# Changing an antibody Fv against an Xre/MbcA/ParS-like antitoxin

The target is an antitoxin Xre/MbcA/ParS-like toxin-binding domain-containing protein from Dactylosporangium.

Target sequence: MTVGVLSTSGIDRCVALLGEELTAYIAGAASVGEFHRWRTDRVRWSQFAVRIQGAVEVADTFARANRLGAAAGWLREVGAAGVAGRSPARLLREATGDTFKRVLDSAERFTRR

Starting Fv, numbered sequentially along each chain: VH: QVQLQQSRAELARPGASVKMSCKASGYTFTYREMQWVKQRPGQALEWIGYINLGYGDTKNNQKFKDKATLTADKSSSTAYMQLSSLTSDDSAVYYCARGRVGIDYWGQGTTLTVSS VL: DIVLTQSPAILSVTPGDSVSLSCRASQSLDLPFHWYQQRSHESPRLLITYVKFLASGIPSRFSGNGSGTDFTLNINSVETEDFGMYFCQQIYNNTLTFGGGTKLEIK

A model of the two together, with the target as the first chain:
Amino acid sequence: MTVGVLSTSGIDRCVALLGEELTAYIAGAASVGEFHRWRTDRVRWSQFAVRIQGAVEVADTFARANRLGAAAGWLREVGAAGVAGRSPARLLREATGDTFKRVLDSAERFTRR
Amino acid sequence: QVQLQQSRAELARPGASVKMSCKASGYTFTYREMQWVKQRPGQALEWIGYINLGYGDTKNNQKFKDKATLTADKSSSTAYMQLSSLTSDDSAVYYCARGRVGIDYWGQGTTLTVSS
Amino acid sequence: DIVLTQSPAILSVTPGDSVSLSCRASQSLDLPFHWYQQRSHESPRLLITYVKFLASGIPSRFSGNGSGTDFTLNINSVETEDFGMYFCQQIYNNTLTFGGGTKLEIK
């Protein structure tokens, strides 16, 4: 997945779309508090930028189908992306190339039903 | 670095068909959608449709249902749009663009001129 | 069907002025709403997503607000590179709709 430059506005948008707890989790943080500390250190942003942008891509998929209210629940639903034992949010947190594609494709299929 | 390279300008006769291309590079082929947008000189942007590059599914603006056909070749990371039964109203710049909601990467546009 | 009506059609200003561009939606459906800029002879450029969130690389003199059917793009202290066309966009059921545009031109 190729991402643009992450900005403060980009992080705030993700929080507005998905909530602070889910955003922090997908970013790879152990807690919201840890993620807040990460946000104050611009050098650290490269470590979570792609995860945040992946989360936004999922939220966008739901939003354009006018189902944004379901995005956070879907991201938390174990098995929703076709991987037993893992939620889509966990797959995004794991941050491998195949998991991003799987999650985004699954979101697309889900929202087009 | 993401790039969307569109095919060269086209000159066509009324009644003909043209097929233009949009080659994507700078990211792993395509889990993304490719949007197509029409703009006549000095006029507004007009959404034509999109194609999902993973599954090949499309959605078109109803206005363009019988005018534009969207396809893709995953092996070459290239999206295509074919415009049929051309008229002077089809003379415009056509953009391919990436994005689901916010369209953040736009091709340079392909100019189509339909003249008798 | 969603209709987006932008006003004014043409806005003539001097660099340094602050301006607001209006976009009115035909329905109040809480749909995703974005703004785009297009300078002369260029491709469009994403400015603002979801009413108020600046796209990457967009200067802070741009801002957006609105809800329901009325949306506004604000440019604080217009710079010479800001002249061009501005388009609003909404998305309903995977269908994208653009407004008719506002041309921002030098007075």
């Amino acid at each position: 997945m190729t991402v643009g430059v992450l900005s403060t506005s980009g992080i705030d948008r993700c929080v507005a779309l998905l909530g602070e707890e889910l955003t922090a989790y997908i970013a790879g943080a152990a807690s919201v508090g840890e993620f807040h500390r990460w946000r104050t250190d611009r050098v650290r942003w490269s470590q979570f930028a792609v995860r945040i942008q992946g989360a936004v891509e999922v939220a966008d998929t739901f939003a354009r189908a006018n189902r944004l209210g379901a995005a956070a629940g879907w991201l938390r639903e174990v098995g929703a992306a076709g991987v037993a034992g893992r939620s889509p949010a966990r797959l995004l947190r794991e941050a491998t190339g195949d998991t991003f594609k799987r999650v985004l494709d699954s979101a697309e299929r889900f929202t087009r039903r | 670095q993401v790039q969307l390279q569109q095919s060269r300008a086209e000159l066509a006769r009324p009644g003909a068909s043209v097929k233009m291309s949009c080659k994507a590079s700078g990211y792993t082929f395509t889990y993304r959608e490719m949007q197509w947008v029409k703009q006549r000189p000095g006029q507004a942007l007009e959404w034509i449709g999109y194609i999902n590059l993973g599954y090949g599914d499309t959605k078109n603006n109803q206005k363009f249902k019988d005018k534009a056909t969207l396809t893709a070749d995953k092996s070459s990371s290239t999206a295509y749009m074919q415009l049929s039964s051309l008229t002077s109203d089809d003379s415009a710049v056509y953009y391919c663009a990436r994005g689901r909601v916010g369209i953040d990467y736009w091709g340079q546009g392909t100019t189509l001129t339909v003249s008798s | 069907d969603i209709v987006l009506t932008q006003s004014p059609a043409i806005l003539s200003v001097t660099p340094g002025d602050s301006v607001s561009l209006s976009c009115r939606a035909s329905q109040s459906l809480d749909l995703p709403f974005h703004w785009y800029q297009q300078r002369s002879h260029e491709s469009p450029r994403l400015l603002i997503t979801y009413v108020k969130f600046l796209a990457s690389g967009i200067p802070s003199r741009f801002s957006g607000n609105g809800s329901g059917t009325d949306f506004t793009l604000n440019i604080n202290s217009v710079e010479t590179e800001d002249f061009g066309m501005y388009f609003c966009q909404q998305i309903y059921n995977n269908t994208l709709t653009f407004g008719g545009g506002t041309k921002l031109e030098i007075k």

Every structure and outcome here is a computed prediction, not a laboratory measurement.

## Light F53E

Q: What happens when light F53, in CDR-L2, becomes glutamate?

A: Predicted binding is far weaker. The ring rests against target D12, R13 and A16, and without it the model cannot place the Fv reliably. Glutamate could pair with R13, but it probably gives up too much packing surface and may repel D12.

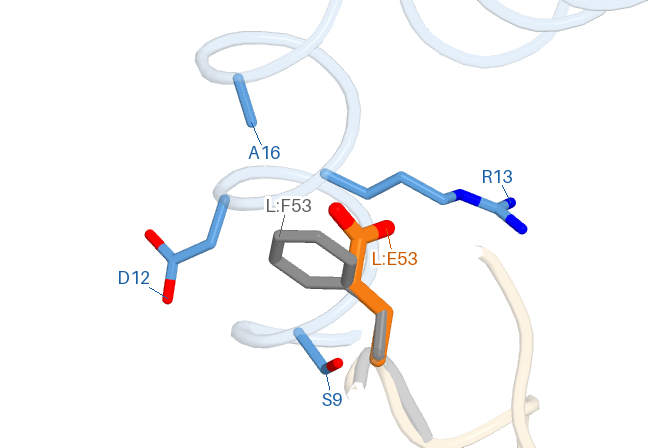
Light F53E overlaid on the starting pose, with the old side chain gray, the new one orange and target S9, D12, R13 and A16 blue. The close-ups each come from a single predicted structure, whose polar contacts are dashed; only those that persist from model to model count as bonds in the text.

## Light F53V

Q: How does valine fare at the same position?

A: It scores far below the starting design, again with no dependable pose. Valine is hydrophobic and uncharged, so the two candidates together suggest that this patch needs the ring's size and flat face.

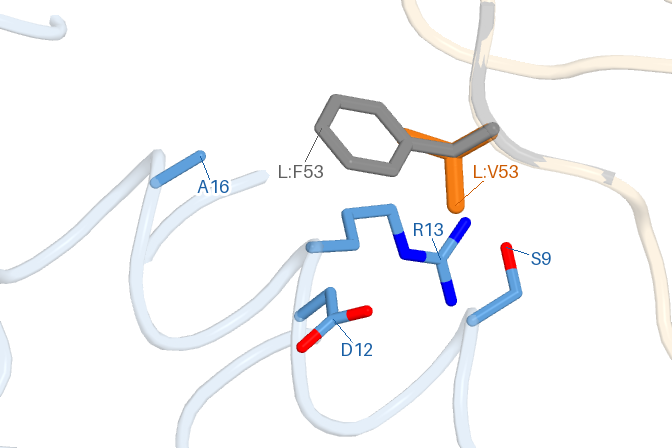
Light F53V overlaid on the starting pose, near target S9, D12, R13 and A16.

## Heavy V101N + light P32L

Q: What comes of pairing asparagine in CDR-H3 with leucine in CDR-L1?

A: The pair is predicted to destabilize the complex greatly. Heavy V101 lies against target D60 and R64, and light P32 against target A63, but the candidate has no trustworthy pose. Either the added polarity or the loss of proline's rigidity could be responsible.

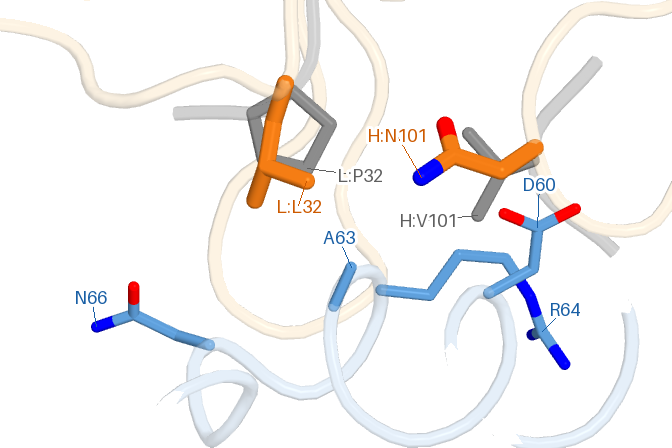
Heavy V101N + light P32L, with target D60, A63, R64 and N66.

## Heavy E33G

Q: What does removing this CDR-H1 side chain do?

A: Predicted binding is stronger, and this becomes the running best. Heavy E33 forms a salt bridge with target R64 but also sits near target E108, another acid. Glycine makes no stable contact. Heavy Y31, R32 and N52 now settle against target F100, Q53 and E108, respectively, while heavy Y50 loses its hydrogen bond to target R112. Less repulsion and more room may outweigh the lost bridge.

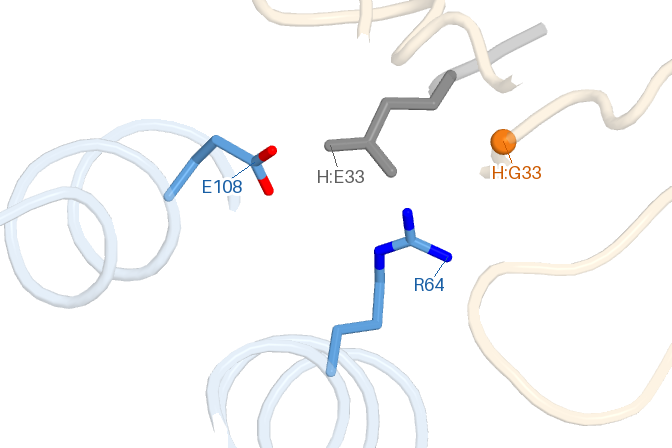
Heavy E33G, with target R64 and E108.

## Light A55E

Q: With heavy G33 in place, what does an acid in CDR-L2 do?

A: It is predicted to stabilize the complex and is carried forward. Alanine has no lasting contact, whereas glutamate reaches target R13 and forms a salt bridge, a likely source of the gain. The pose also shifts, with heavy R100 replacing heavy R32 against target Q53 and E57.

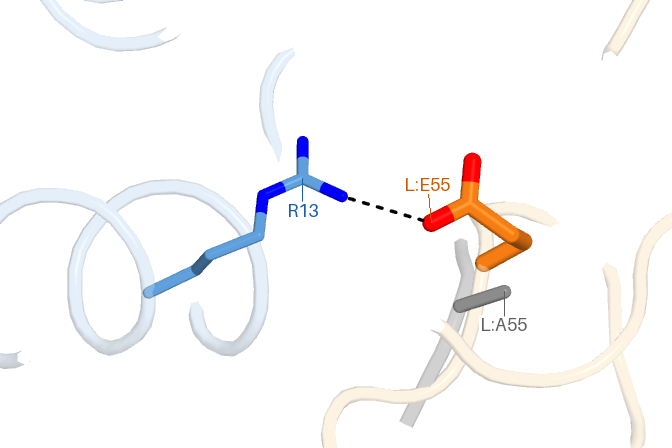
Light A55E, with target R13.

## Light I91V

Q: Does shortening this CDR-L3 residue by a carbon matter?

A: The candidate scores below the running best and is set aside. Both side chains lean on target R64, but the pose moves: heavy R100 stops packing against target Q53 and E57 and hydrogen-bonds to target T61. The contacts offer no clear cause for the drop.

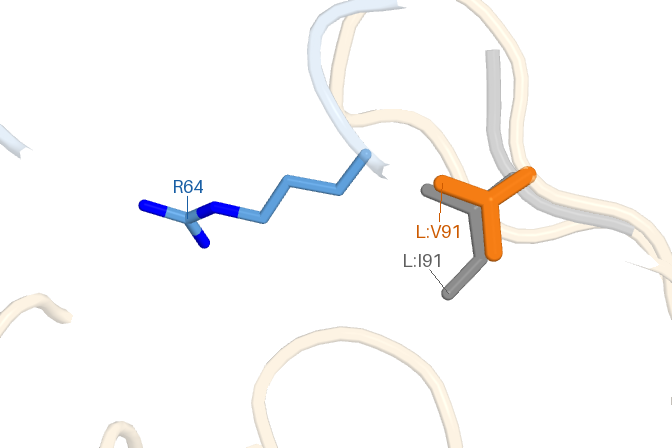
Light I91V, with target R64.

## Light P32M

Q: What if the CDR-L1 proline becomes methionine?

A: Predicted binding is much weaker. Methionine touches target A63 and R64 just as proline does, yet light Y50 loses target A63 and heavy V101 loses target R13. A compact, rigid residue may help hold these neighbors in place.

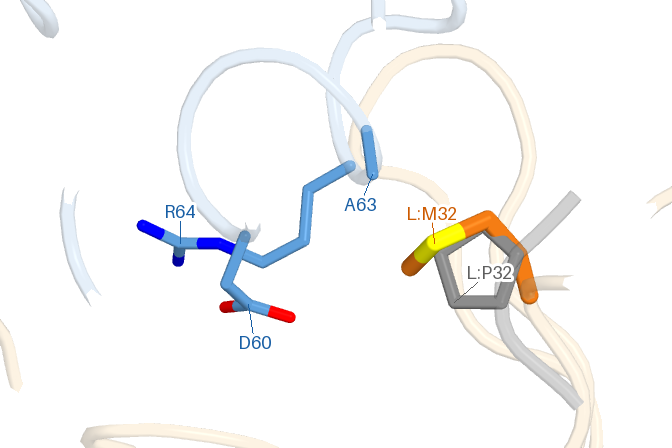
Light P32M, with target D60, A63 and R64.

## Heavy F29L + heavy G102R

Q: How do a smaller CDR-H1 residue and an arginine in CDR-H3 fare together?

A: They score below the running best. Heavy position 29 has no steady target contact either way, and neither does heavy G102. The new arginine forms salt bridges with target E57 and D60 but presses against the positively charged target R13, while heavy R100 moves near target R64. Repulsion or crowding may offset the bridges, though the changes cannot be separated here.

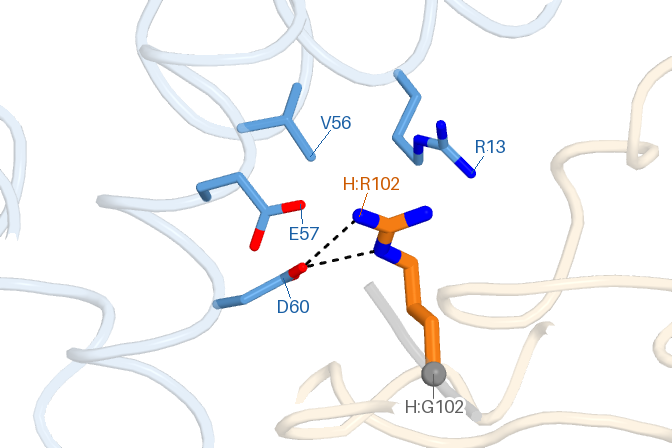
Heavy G102R, with target R13, V56, E57 and D60.

## Heavy G102M

Q: What about an uncharged side chain there, on its own?

A: It is predicted to destabilize the complex sharply. Methionine only grazes target R13 and D60, where glycine makes no contact, and heavy R32 replaces heavy R100 against target Q53 and E57. The loop may depend on glycine's small size or backbone freedom.

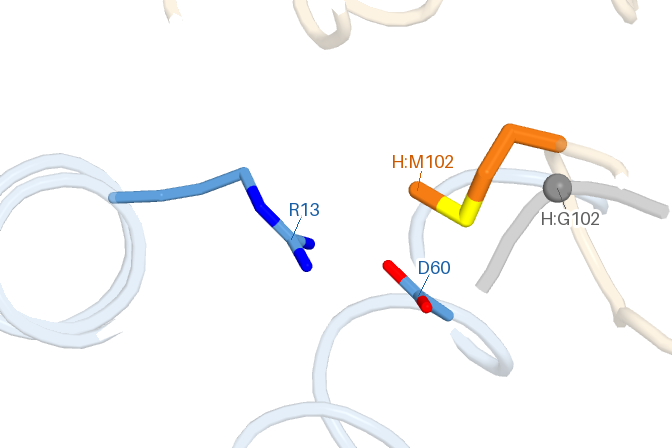
Heavy G102M, with target R13 and D60.

## Heavy F29L + light I91V

Q: What happens when these two earlier changes are combined?

A: The pair scores above the running best, and both are kept. Heavy L29 stays off the target, and light V91 rests on target R64 as isoleucine does. Heavy R100 loses target Q53 and heavy V101 loses target R13, so contacts do not explain the gain. Since light I91V alone scores lower, heavy F29L appears to help in this combination, perhaps by adjusting how CDR-H1 sits.

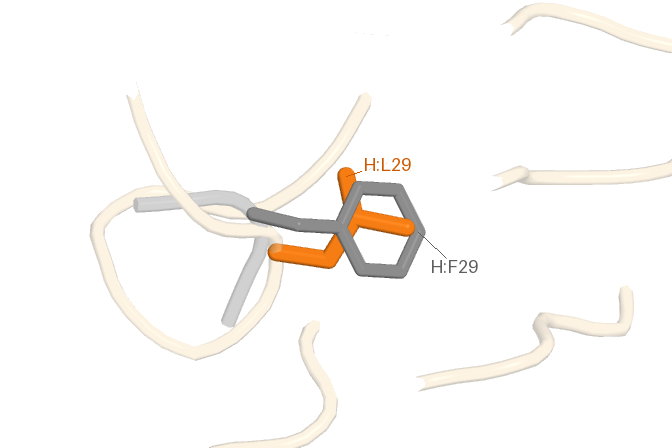
Heavy F29L, with no target residue near enough to draw.

## Light Y50L

Q: What does leucine do in place of this CDR-L2 tyrosine?

A: Predicted binding is far weaker, and no reliable pose emerges. Light Y50 lies across target R13, L17, D60 and A63 and hydrogen-bonds to D60. Leucine has neither the broad ring nor the hydroxyl, and both may matter on this partly charged surface.

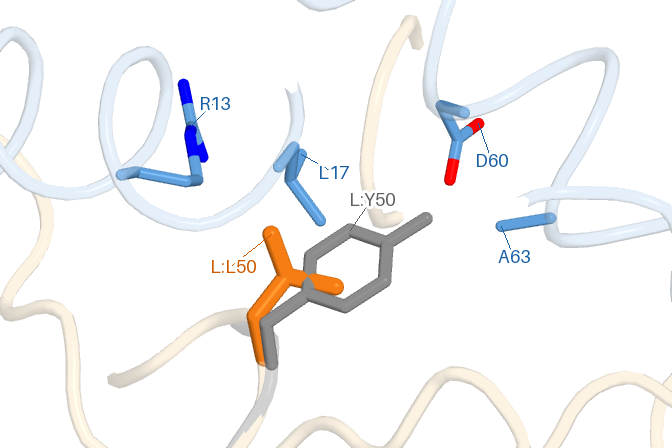
Light Y50L overlaid on the running best's pose, near target R13, L17, D60 and A63.

## Heavy Y31V + heavy V101W

Q: What follows from shrinking a CDR-H1 residue while enlarging one in CDR-H3?

A: The candidate scores far below the running best. Heavy V31 still touches target L104 but loses tyrosine's contact with target M1 and its hydrogen bond to target E57. Heavy W101 keeps target V56 but trades E57 and D60 for R13 and Q53, and light Y50 stops packing against target D60. Either change could account for the fall.

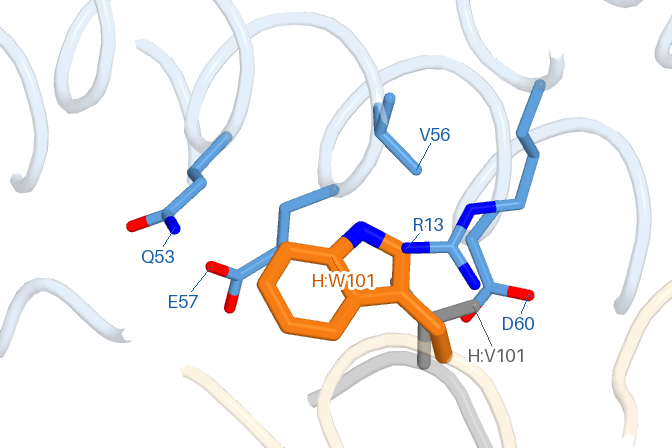
Heavy V101W, with target R13, Q53, V56, E57 and D60.

## Heavy R98Q

Q: Does removing the charge at the base of CDR-H3 make a difference?

A: Predicted binding is about the same, so the running best stays. Neither residue contacts the target consistently. Heavy R32 exchanges its salt bridge with target E57 for a hydrogen bond to that residue's backbone and packing against target R64, apparently an even trade.

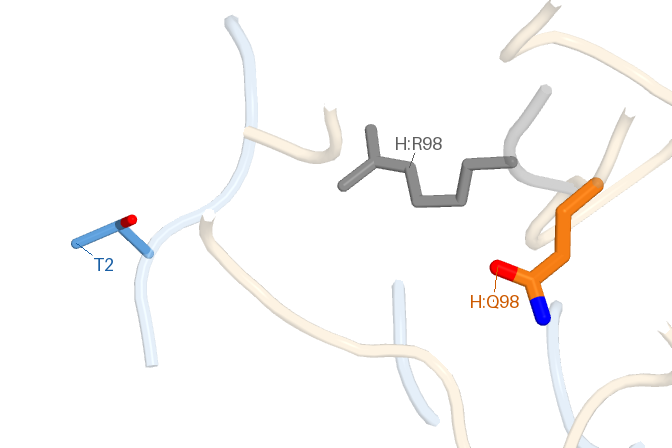
Heavy R98Q, with target T2.

## Heavy G102E + light N94Y

Q: How does an acid in CDR-H3 fare alongside a tyrosine in CDR-L3?

A: Together they are predicted to destabilize the complex severely. Heavy E102, unlike glycine, puts a negative charge near target D60. Light Y94 keeps asparagine's backbone hydrogen bond and packing with target R64, and also reaches target A65 and the T111 backbone. The pose shifts, breaking heavy Y31's hydrogen bond to target E57 and heavy R32's salt bridge with target D60. Either change may contribute.

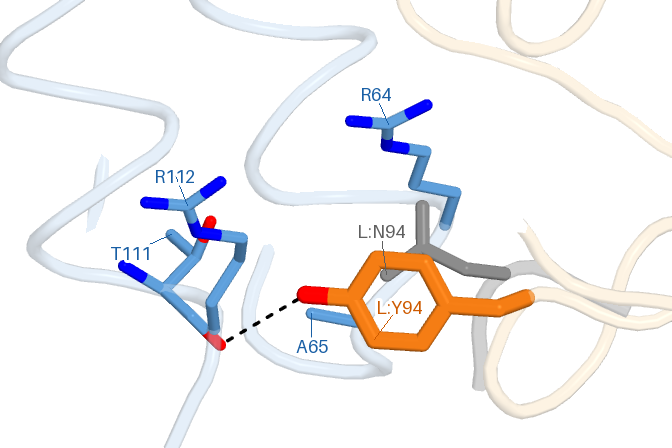
Light N94Y, with target R64, A65, T111 and R112.

## Light Y92H + light N94Y

Q: What if that tyrosine comes with a histidine in the same loop?

A: This candidate scores below the running best. Light H92 touches target N66, as the old tyrosine does, and adds a hydrogen bond to it, while light Y94 again adds target A65. The pose shifts, and the same heavy Y31 and R32 bonds break. That shared loss suggests light N94Y disturbs the heavy chain's fit, although it is never tested alone.

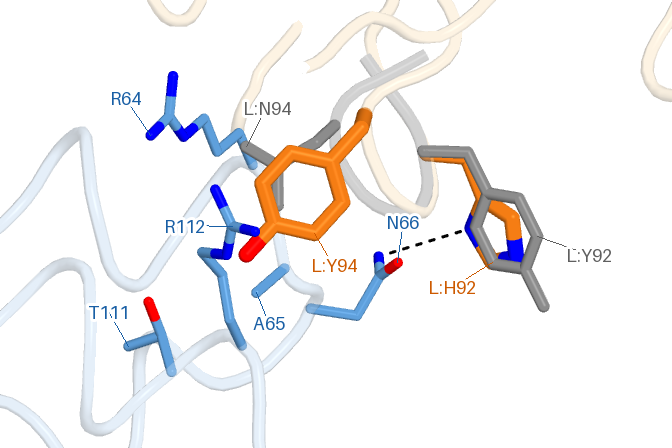
Light Y92H + light N94Y, with target R64, A65, N66, T111 and R112.

## The final design

The best design carries heavy F29L + heavy E33G + light A55E + light I91V. It scores far above the start, with a confidently predicted interface.

Final sequences: VH: QVQLQQSRAELARPGASVKMSCKASGYTLTYRGMQWVKQRPGQALEWIGYINLGYGDTKNNQKFKDKATLTADKSSSTAYMQLSSLTSDDSAVYYCARGRVGIDYWGQGTTLTVSS VL: DIVLTQSPAILSVTPGDSVSLSCRASQSLDLPFHWYQQRSHESPRLLITYVKFLESGIPSRFSGNGSGTDFTLNINSVETEDFGMYFCQQVYNNTLTFGGGTKLEIK

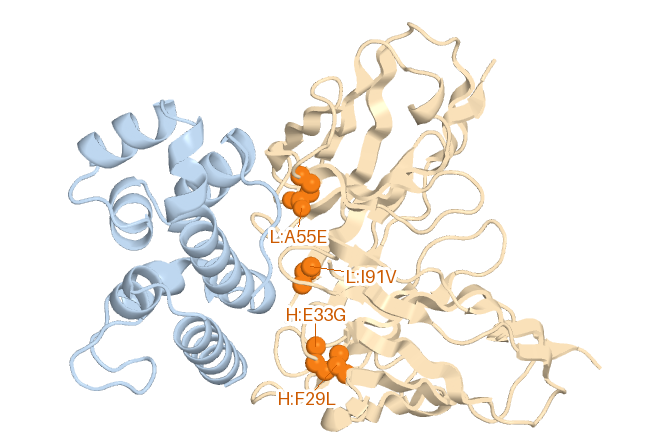
The final complex, with the target pale blue, the binder pale orange and the changed side chains as orange spheres.

## What this target wants

The predictions favor a well-preserved CDR-L2: an aromatic ring at light 53 over target D12, R13 and A16, tyrosine at light 50 bonding to target D60, and glutamate at light 55 pairing with target R13. Around target A63, R64 and N66, they favor proline at light 32 and a CDR-L3 that holds R64 through backbone hydrogen bonds. Light V91 is favored only alongside heavy L29.

On the heavy chain, the favored design has Y31 against target M1, E57 and L104, R32 facing the target acids E57, D60 and E108, and a compact V101 against target V56, E57 and D60. Glycine is preferred at heavy 33 and 102.

The predictions argue against losing the CDR-L2 rings, replacing light P32, putting an acid at heavy 33 or adding bulk at heavy 102, and less certainly against tyrosine at light 94. On this surface of mixed charges, a salt bridge is best judged together with the like charges beside it and the contacts it displaces.